The starting design was a 90-residue helical minibinder, modelled with its second and fourth helices lying against an N-acetyltransferase from Actinomycetes.

Target sequence: MTDDRFIIEHHPDELEYLLIDQEAEGGPAAIGEVTYISRDYGSAAPIRRILVHTGVREAYEGQGLASKLVRFVLDDSIAAGVTSVPVCPYIVSWVEKHPEYAEYTVAATADDKKAISEQ

Starting design: DNERKHRKYVRELLRILKRMRKNAKTPELRLRAKILMMMLYYVKDYAPGNYKVIAELLKQAIKAVKKDPENAYKIAYKYLSEMLDILRNQ

Predicted structure:
């Protein structure tokens, strides 16, 4: 697949990254997403981006698109200086398989999990 | 079985929450619907070991939201928070 067809957009106002098929029937369509909660615990610590959900539409599975999406999310978060907190099992497993990303992530704490219900 | 009921109720509640997000008249309501969806995704992902109690709470949430749709946000939040409390303490 080419860079032109599948792009990823970060929409922080919507707490999401969208995977977009620009060549979908009927025009560009979101066919996957990562959704997250941002939590600022104060002090000098970086903002935590708690990665709750990863999804790719069933028709698009088996093409490595979920992995492309997660890599983009982590790269974008590193560039923004935020700490990624994997909660979604897909992303937890993904980071275990890509140890070069481990130093930019932290394991979810009880407070991180509590933050999901505190919004 | 309880796992099958759990999957059924997750799908049904997710459909309701997606409709609430689609119909939300303000960005704030849209974000509230999205937060509820994220709580449900957590419930879906971390329910193993608790299918019976989670399926029952999901069923109750669906019934309550359908009975009182004007308060759907508050109702869904109440039930999903209870489910997260159960699952978070494992």
């Amino acid at each position: 697949m080419t860079d032109d067809r599948f792009i990823i957009e970060h929409h922080p106002d919507e707490l999401e990254y969208l995977l977009i098929d620009q060549e979908a029937e009927g025009g560009p369509a979101a066919i996957g997403e990562v959704t997250y909660i941002s939590r600022d615990y104060g002090s000098a610590a970086p903002i935590r981006r708690i990665l709750v959900h990863t999804g790719v539409r069933e028709a698009y599975e088996g093409q490595g698109l979920a992995s492309k999406l997660v890599r983009f999310v982590l790269d974008d978060s590193i560039a923004a200086g935020v700490t990624s907190v994997p909660v979604c099992p897909y992303i937890v497993s993904w980071v275990e398989k890509h140890p070069e990303y481990a130093e930019y992530t932290v394991a979810a704490t009880a407070d991180d999990k509590k933050a999901i219900s505190e919004q | 079985d309880n796992e099958r009921k759990h999957r059924k109720y997750v799908r049904e509640l997710l459909r309701i929450l997606k409709r609430m997000r689609k119909n939300a008249k303000t960005p704030e309501l849209r974000l509230r619907a999205k937060i509820l969806m994220m709580m449900l995704y957590y419930v879906k992902d971390y329910a193993p070991g608790n299918y019976k109690v989670i399926a029952e709470l999901l069923k109750q949430a669906i019934k309550a939201v359908k009975k009182d749709p004007e308060n759907a946000y508050k109702i869904a939040y109440k039930y999903l928070s209870e489910m997260l409390d159960i699952l978070r303490n494992q």

Every structure and outcome described here was computed, and nothing was measured.

Helix 2 supplied most of the interface. At one end, binder R30 and K34 formed salt bridges with target E14, and K34 also paired with target E16. Binder L31 and I35 met target L15 and Q119, respectively, while M38 lay across target strand residues T35, Y36, I37 and V52. Further along, binder Y41 rested on target H53, and binder Y42, D45 and Y46 covered the region around target V87 and P89. Binder M39, together with Y77, L84 and R88 of helix 4, engaged the target's last helix, between K113 and S117.

The first variant changed Y to H at position 77, and predicted affinity rose. Tyrosine had made a hydrogen bond to the backbone of target S117, and histidine kept it with a smaller ring. Elsewhere, binder Y46 gained contact with target P89. The shorter polar side chain may have let the binder settle more comfortably against the end of the target helix. This variant became the running best, and H77 was carried forward.

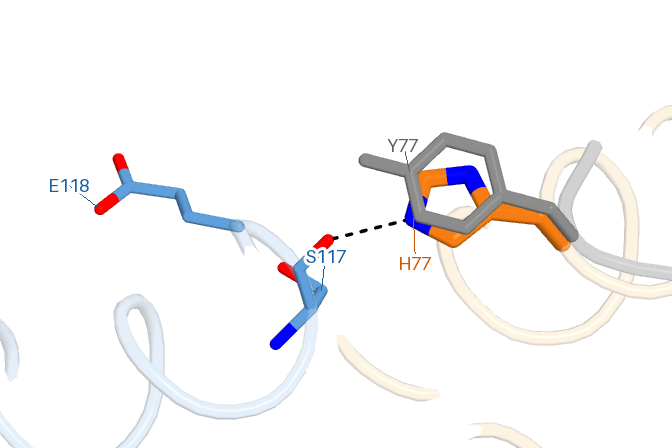
Y to H at position 77 beside target S117 and E118, with the old side chain in gray, the new one in orange and target residues in blue. In every panel, a dashed line is a polar contact in that particular model; only those that persist from model to model count as bonds in the text.

Changing Y to F at position 42 gave a poorer predicted binder than the running best. Both rings lay against target V87, K113 and I116, although binder L31 lost a contact it had been making with target E14. The tyrosine hydroxyl may suit this partly polar site, but the local contacts did not explain the difference.

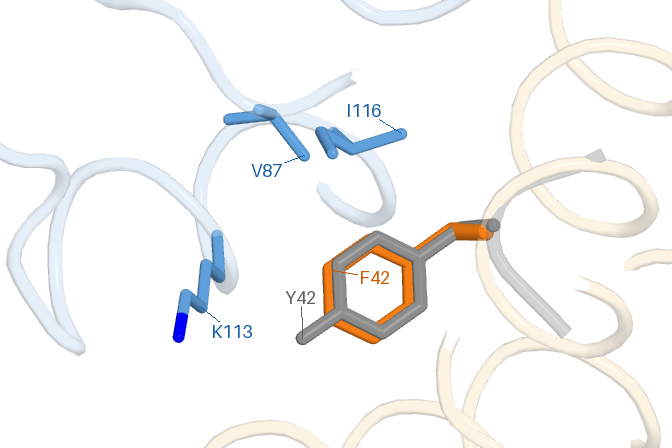
Y to F at position 42, with target V87, K113 and I116.

With L to F at position 31 and Y to F at position 41, the modelled interface deteriorated sharply. In the running best, L31 touched target E14 and L15, and Y41 touched target H53. The variant could not be placed reliably on the target. Added bulk at 31 or the missing hydroxyl at 41 could have been responsible, but neither edit was tried alone.

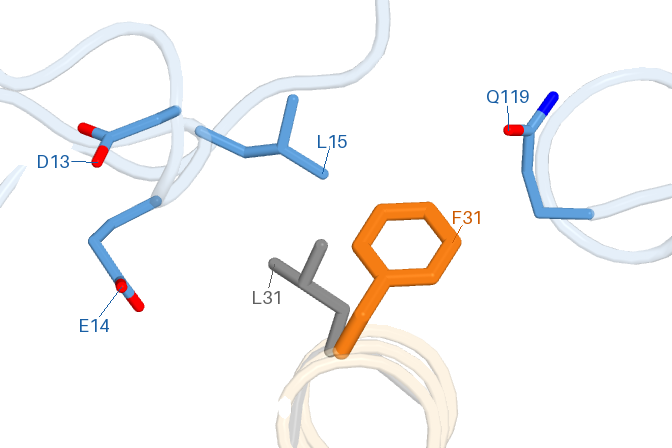
L to F at position 31 near target E14 and L15, with the variant laid onto the earlier design's pose.

The next variant combined L to K at position 31 with Y to S at position 41 and was far inferior by the score. Lysine kept no stable contact where leucine had met target E14 and L15. Serine still touched target H53 and added a hydrogen bond to it, while binder M39 lost target I116. The new bond apparently did not make up for the loss of nonpolar contact.

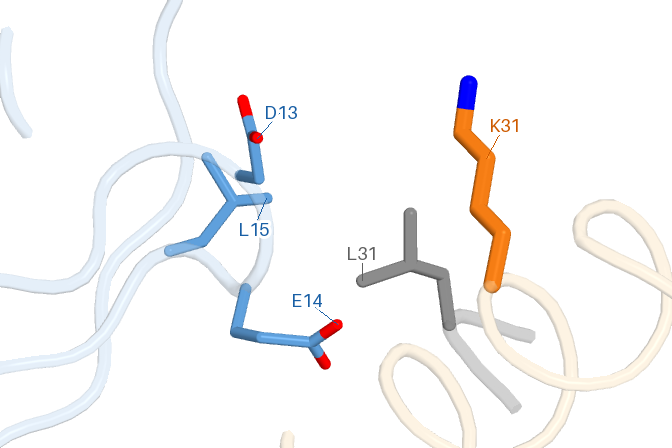
L to K at position 31, with target D13, E14 and L15.

Pairing Y to E at position 41 with L to D at position 84 made predicted affinity fall steeply. Carboxylates replaced the ring against target H53 and the leucine against target I116 and S117, and no dependable binding arrangement emerged. Burying a charge means stripping away its water, a cost that could have applied at either site.

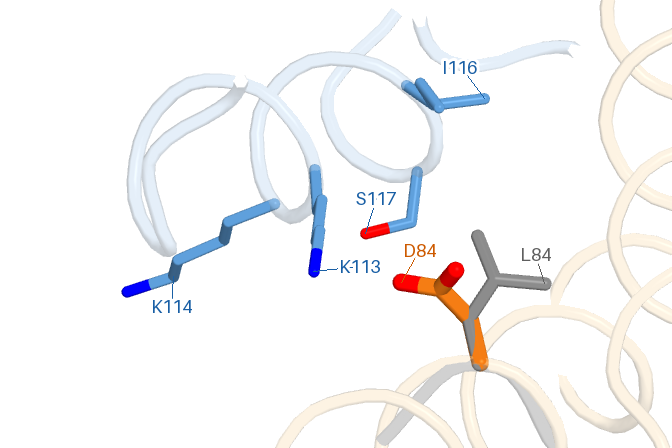
L to D at position 84 near target K113, I116 and S117, overlaid on the earlier design's pose.

Y to R at position 46, together with L to E at position 84, produced a much poorer predicted binder. Y46 had hydrogen-bonded to the backbone of target V87 and leaned on target P89, while L84 had covered target I116 and S117. With both made charged, the binder's placement became uncertain, and this pair could not reveal the arginine's own effect.

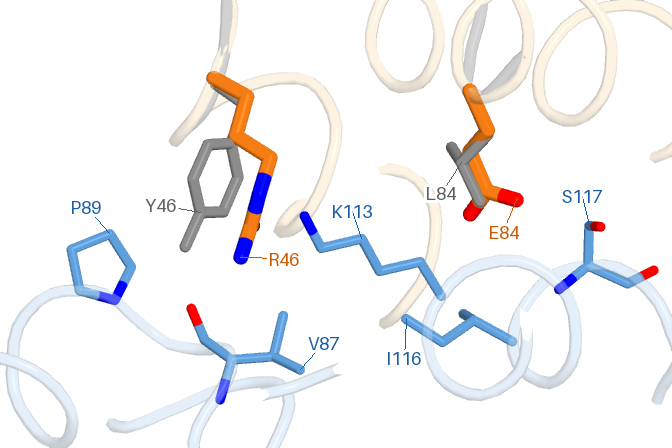
Y to R at position 46 and L to E at position 84 near target V87, P89 and I116, overlaid on the earlier design's pose.

An edit of R to K at position 32 left predicted affinity about the same. Neither side chain held a lasting contact with the target from this helix 2 position, and the positive charge was conserved. The running best kept R32.

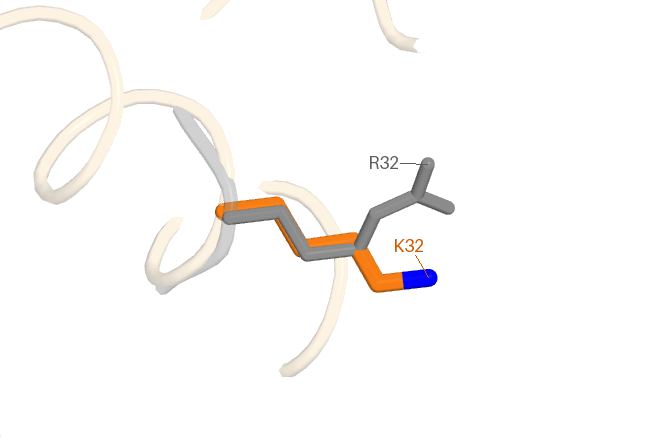
R to K at position 32, with no target residue close enough to draw.

When Y to Q at position 41 was combined with Y to F at position 42, the modelled interface deteriorated greatly. The tyrosines had spanned target H53, V87, K113 and I116, and the variant had no trustworthy placement. The edit at 42 had cost less alone, suggesting that losing the ring at 41 added to the damage, independently or in combination.

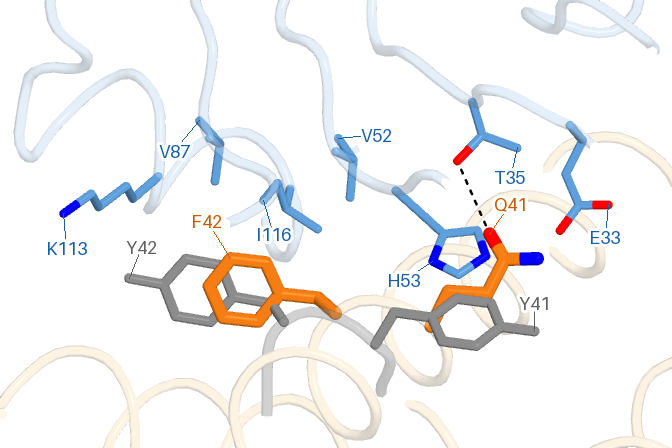
Y to Q at position 41 and Y to F at position 42, with target H53, V87, K113 and I116.

A variant carrying P to Y at position 48 and H to F at position 77 was markedly inferior by the score. Position 48, in a loop, had no consistent target contact before or after. Phenylalanine could not make histidine's hydrogen bond and only grazed target S117. Binder Y46 gained packing against target V87, while binder L31 lost target E14. The missing bond is a plausible cause, although removing proline may also have loosened the loop.

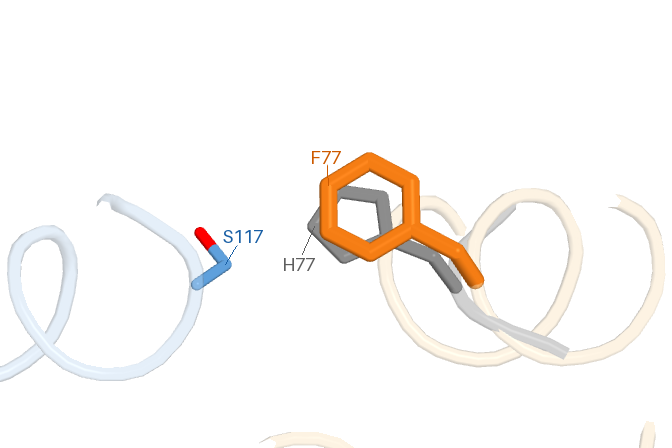
H to F at position 77, with target S117.

On its own, L to E at position 84 caused a large fall in predicted affinity. Leucine had rested against target I116 and S117, and with glutamate the complex could not be modelled with confidence. This isolated position 84 as sensitive, probably because a carboxylate is a poor partner for the hydrocarbon side chain of target I116.

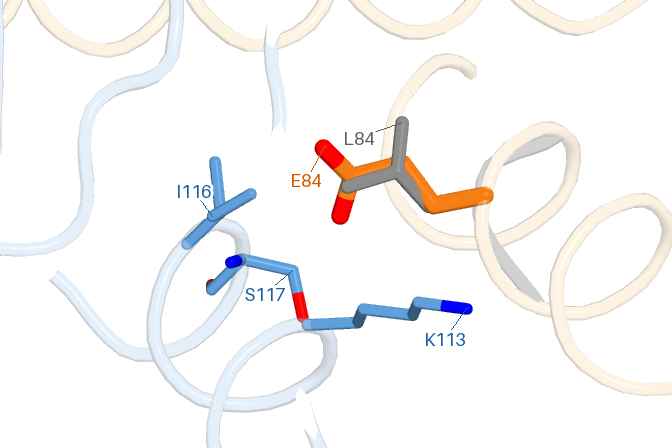
L to E at position 84 near target K113, I116 and S117, overlaid on the earlier design's pose.

Changing I to M at position 54 made no appreciable difference by the score. This helix 3 position stayed out of steady contact with the target with either hydrophobic residue, and the edit was not kept.

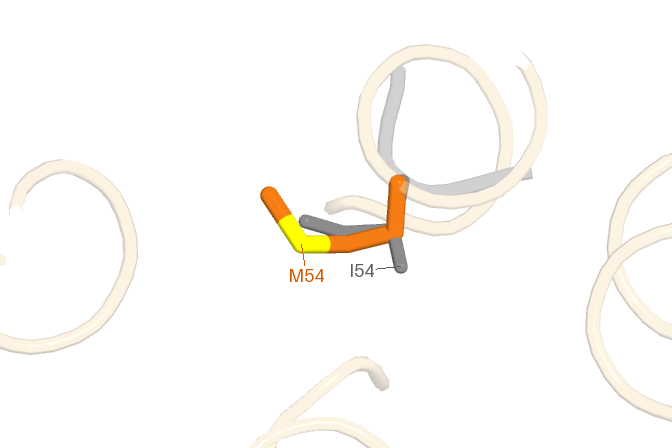
I to M at position 54, with no target residue near enough to show.

R to L at position 30 and L to F at position 31 together gave a far poorer predicted binder. The first edit removed the charge that paired with target E14, and the second put a rigid ring where leucine had fitted against target E14 and L15. No reliable pose resulted. Both variants containing F31 had now fared badly, hinting at crowding, but each carried a second edit.

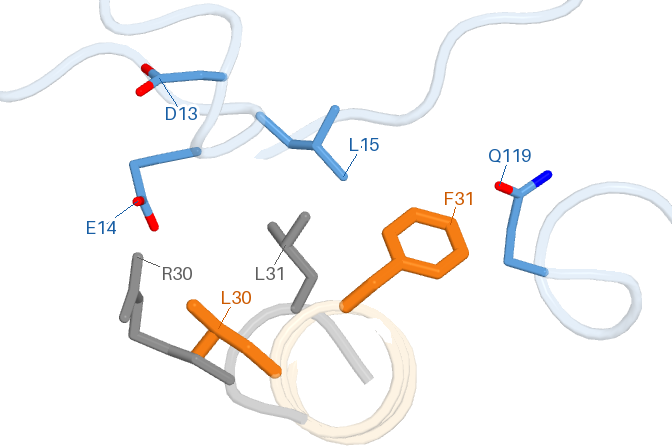
R to L at position 30 and L to F at position 31 near target E14 and L15, overlaid on the earlier design's pose.

After I to L at position 35 and M to L at position 38, the modelled interface deteriorated. Position 35 still met target Q119. Leucine at 38 kept target T35 and V52 but no longer reached target Y36 and I37. Binder K34 picked up target T35, and binder L31 lost target E14. Methionine's longer, more flexible chain probably covered the target strands better than branched leucine could.

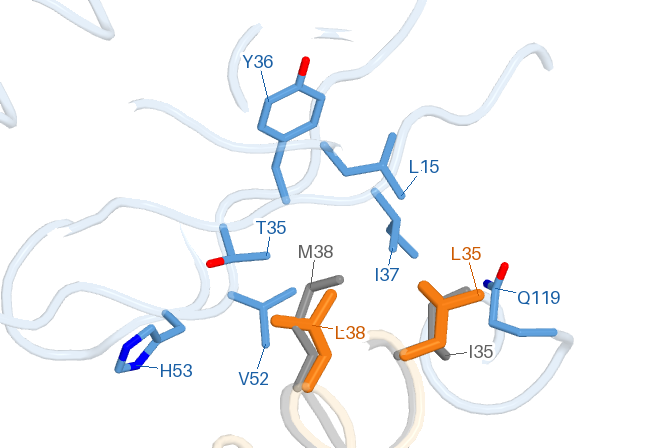
I to L at position 35 and M to L at position 38, with target T35, Y36, I37, V52 and Q119.

With M to R at position 39, predicted affinity fell. Arginine maintained contact with target I116 and S117 and added hydrogen bonds to the backbone of target I116, S117 and Q119. However, binder H77 lost its own bond to target S117. Arginine may have competed with histidine for this stretch of backbone while also paying to bury part of its charge.

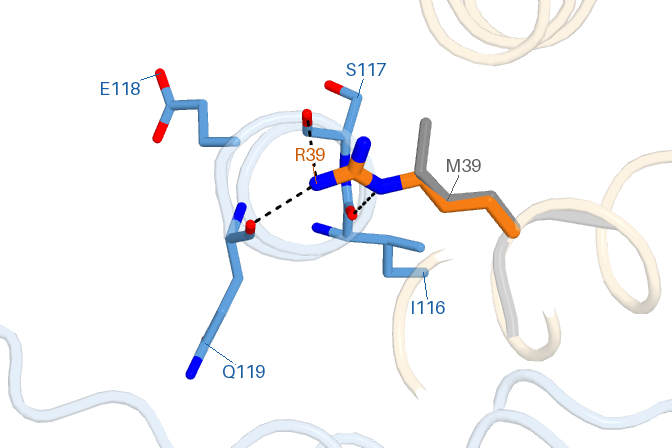
M to R at position 39, with target I116, S117, E118 and Q119.

The variant with L to Q at position 84 was far inferior by the score. Leucine's contacts with target I116 and S117 gave way to an uncertain pose. Since glutamine is neutral, negative charge alone could not account for the sensitivity here, and loss of hydrophobic surface was the likelier common cause.

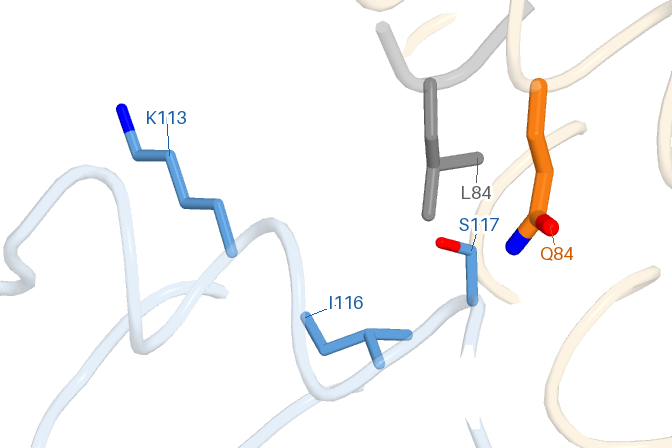
L to Q at position 84, with target K113, I116 and S117.

Combining L to I at position 31 with I to L at position 35 yielded a better predicted binder. Each position kept its partners, target E14 and L15 for 31 and target Q119 for 35. The gains lay elsewhere, as binder M38 reached target L15 and binder H77 reached target Q119. Moving the side-chain branches without changing size may have allowed a closer fit, though neither edit could be credited alone. Both were carried forward in the new running best.

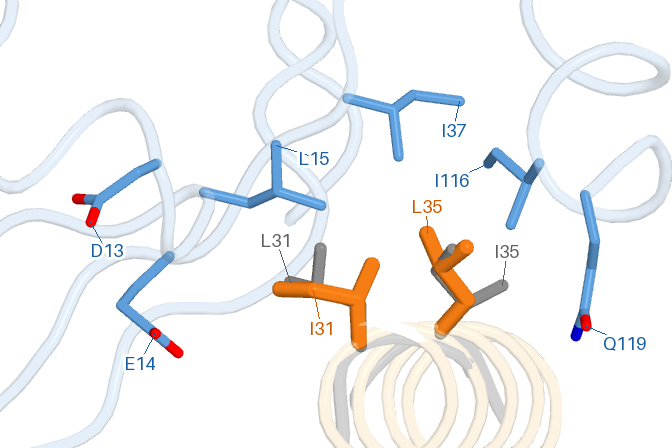
L to I at position 31 and I to L at position 35, with target E14, L15 and Q119.

R to E at position 4 with R to K at position 32 left the modelled interface essentially level with the running best. Position 4, in helix 1, made no persistent target contact with either charge, and both residues at 32 only brushed target Q119. Neither edit was retained.

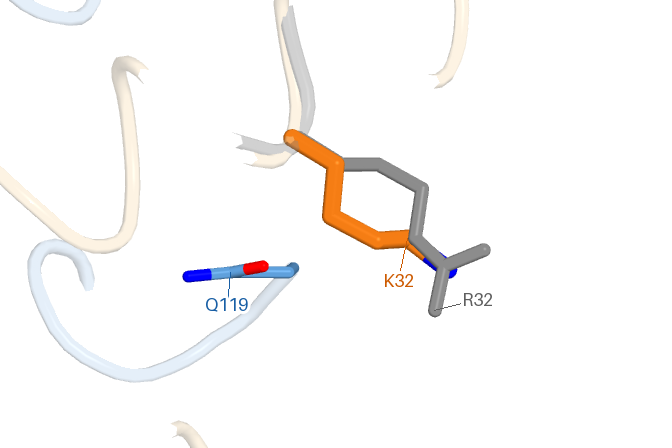
R to K at position 32, with target Q119.

Changing L to I at position 84 gave a comparable predicted binder. Isoleucine made only faint contact with target K113, I116 and S117, and binder H77 lost target Q119. Its tolerance despite lighter contact suggested that nonpolar character mattered more here than exact shape. L84 stayed in place.

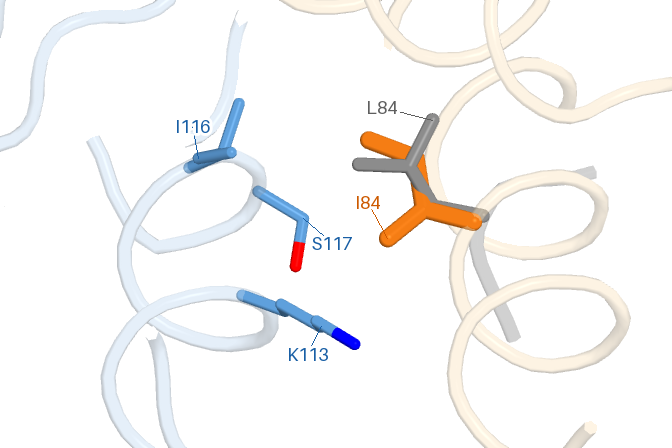
L to I at position 84, with target K113, I116 and S117.

The best design overall carried three edits: L to I at position 31, I to L at position 35 and Y to H at position 77. It was far superior to the starting design by the score, and its interface was predicted with confidence.

Final design: DNERKHRKYVRELLRILKRMRKNAKTPELRIRAKLLMMMLYYVKDYAPGNYKVIAELLKQAIKAVKKDPENAYKIAHKYLSEMLDILRNQ

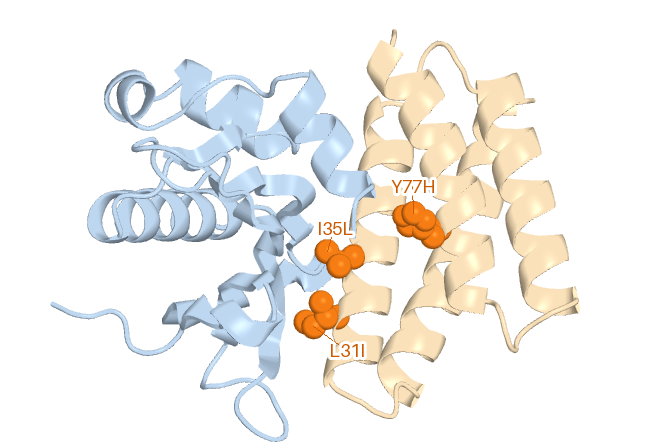
The whole final complex, with the target in pale blue, the binder in pale orange and side chains that differ from the start as orange spheres.

Against this target, the predictions favored a nonpolar center bordered by polar contacts. On binder helix 2, that meant aliphatic I31 and L35 against target L15 and Q119, a long, flexible M38 across the target strands, and an uncharged M39 against target I116. Tyrosines at 41, 42 and 46 covered target H53, V87 and P89, although only 42 was edited alone. Basic R30 and K34 complemented target E14 and E16, but their separate contributions were not established. On helix 4, the predictions preferred histidine at 77, bonded to the backbone of target S117, and leucine or isoleucine at 84.

The clearest thing to avoid was a polar or acidic residue at binder position 84, followed by arginine at 39 and phenylalanine at 42. Paired edits also cautioned against an aromatic or charged residue at 31, a shorter chain at 38, replacing tyrosine at 41 and losing the hydrogen bond at 77. Extra hydrogen bonds did not ensure higher predicted affinity, which rose with modest changes of shape that preserved the existing contacts.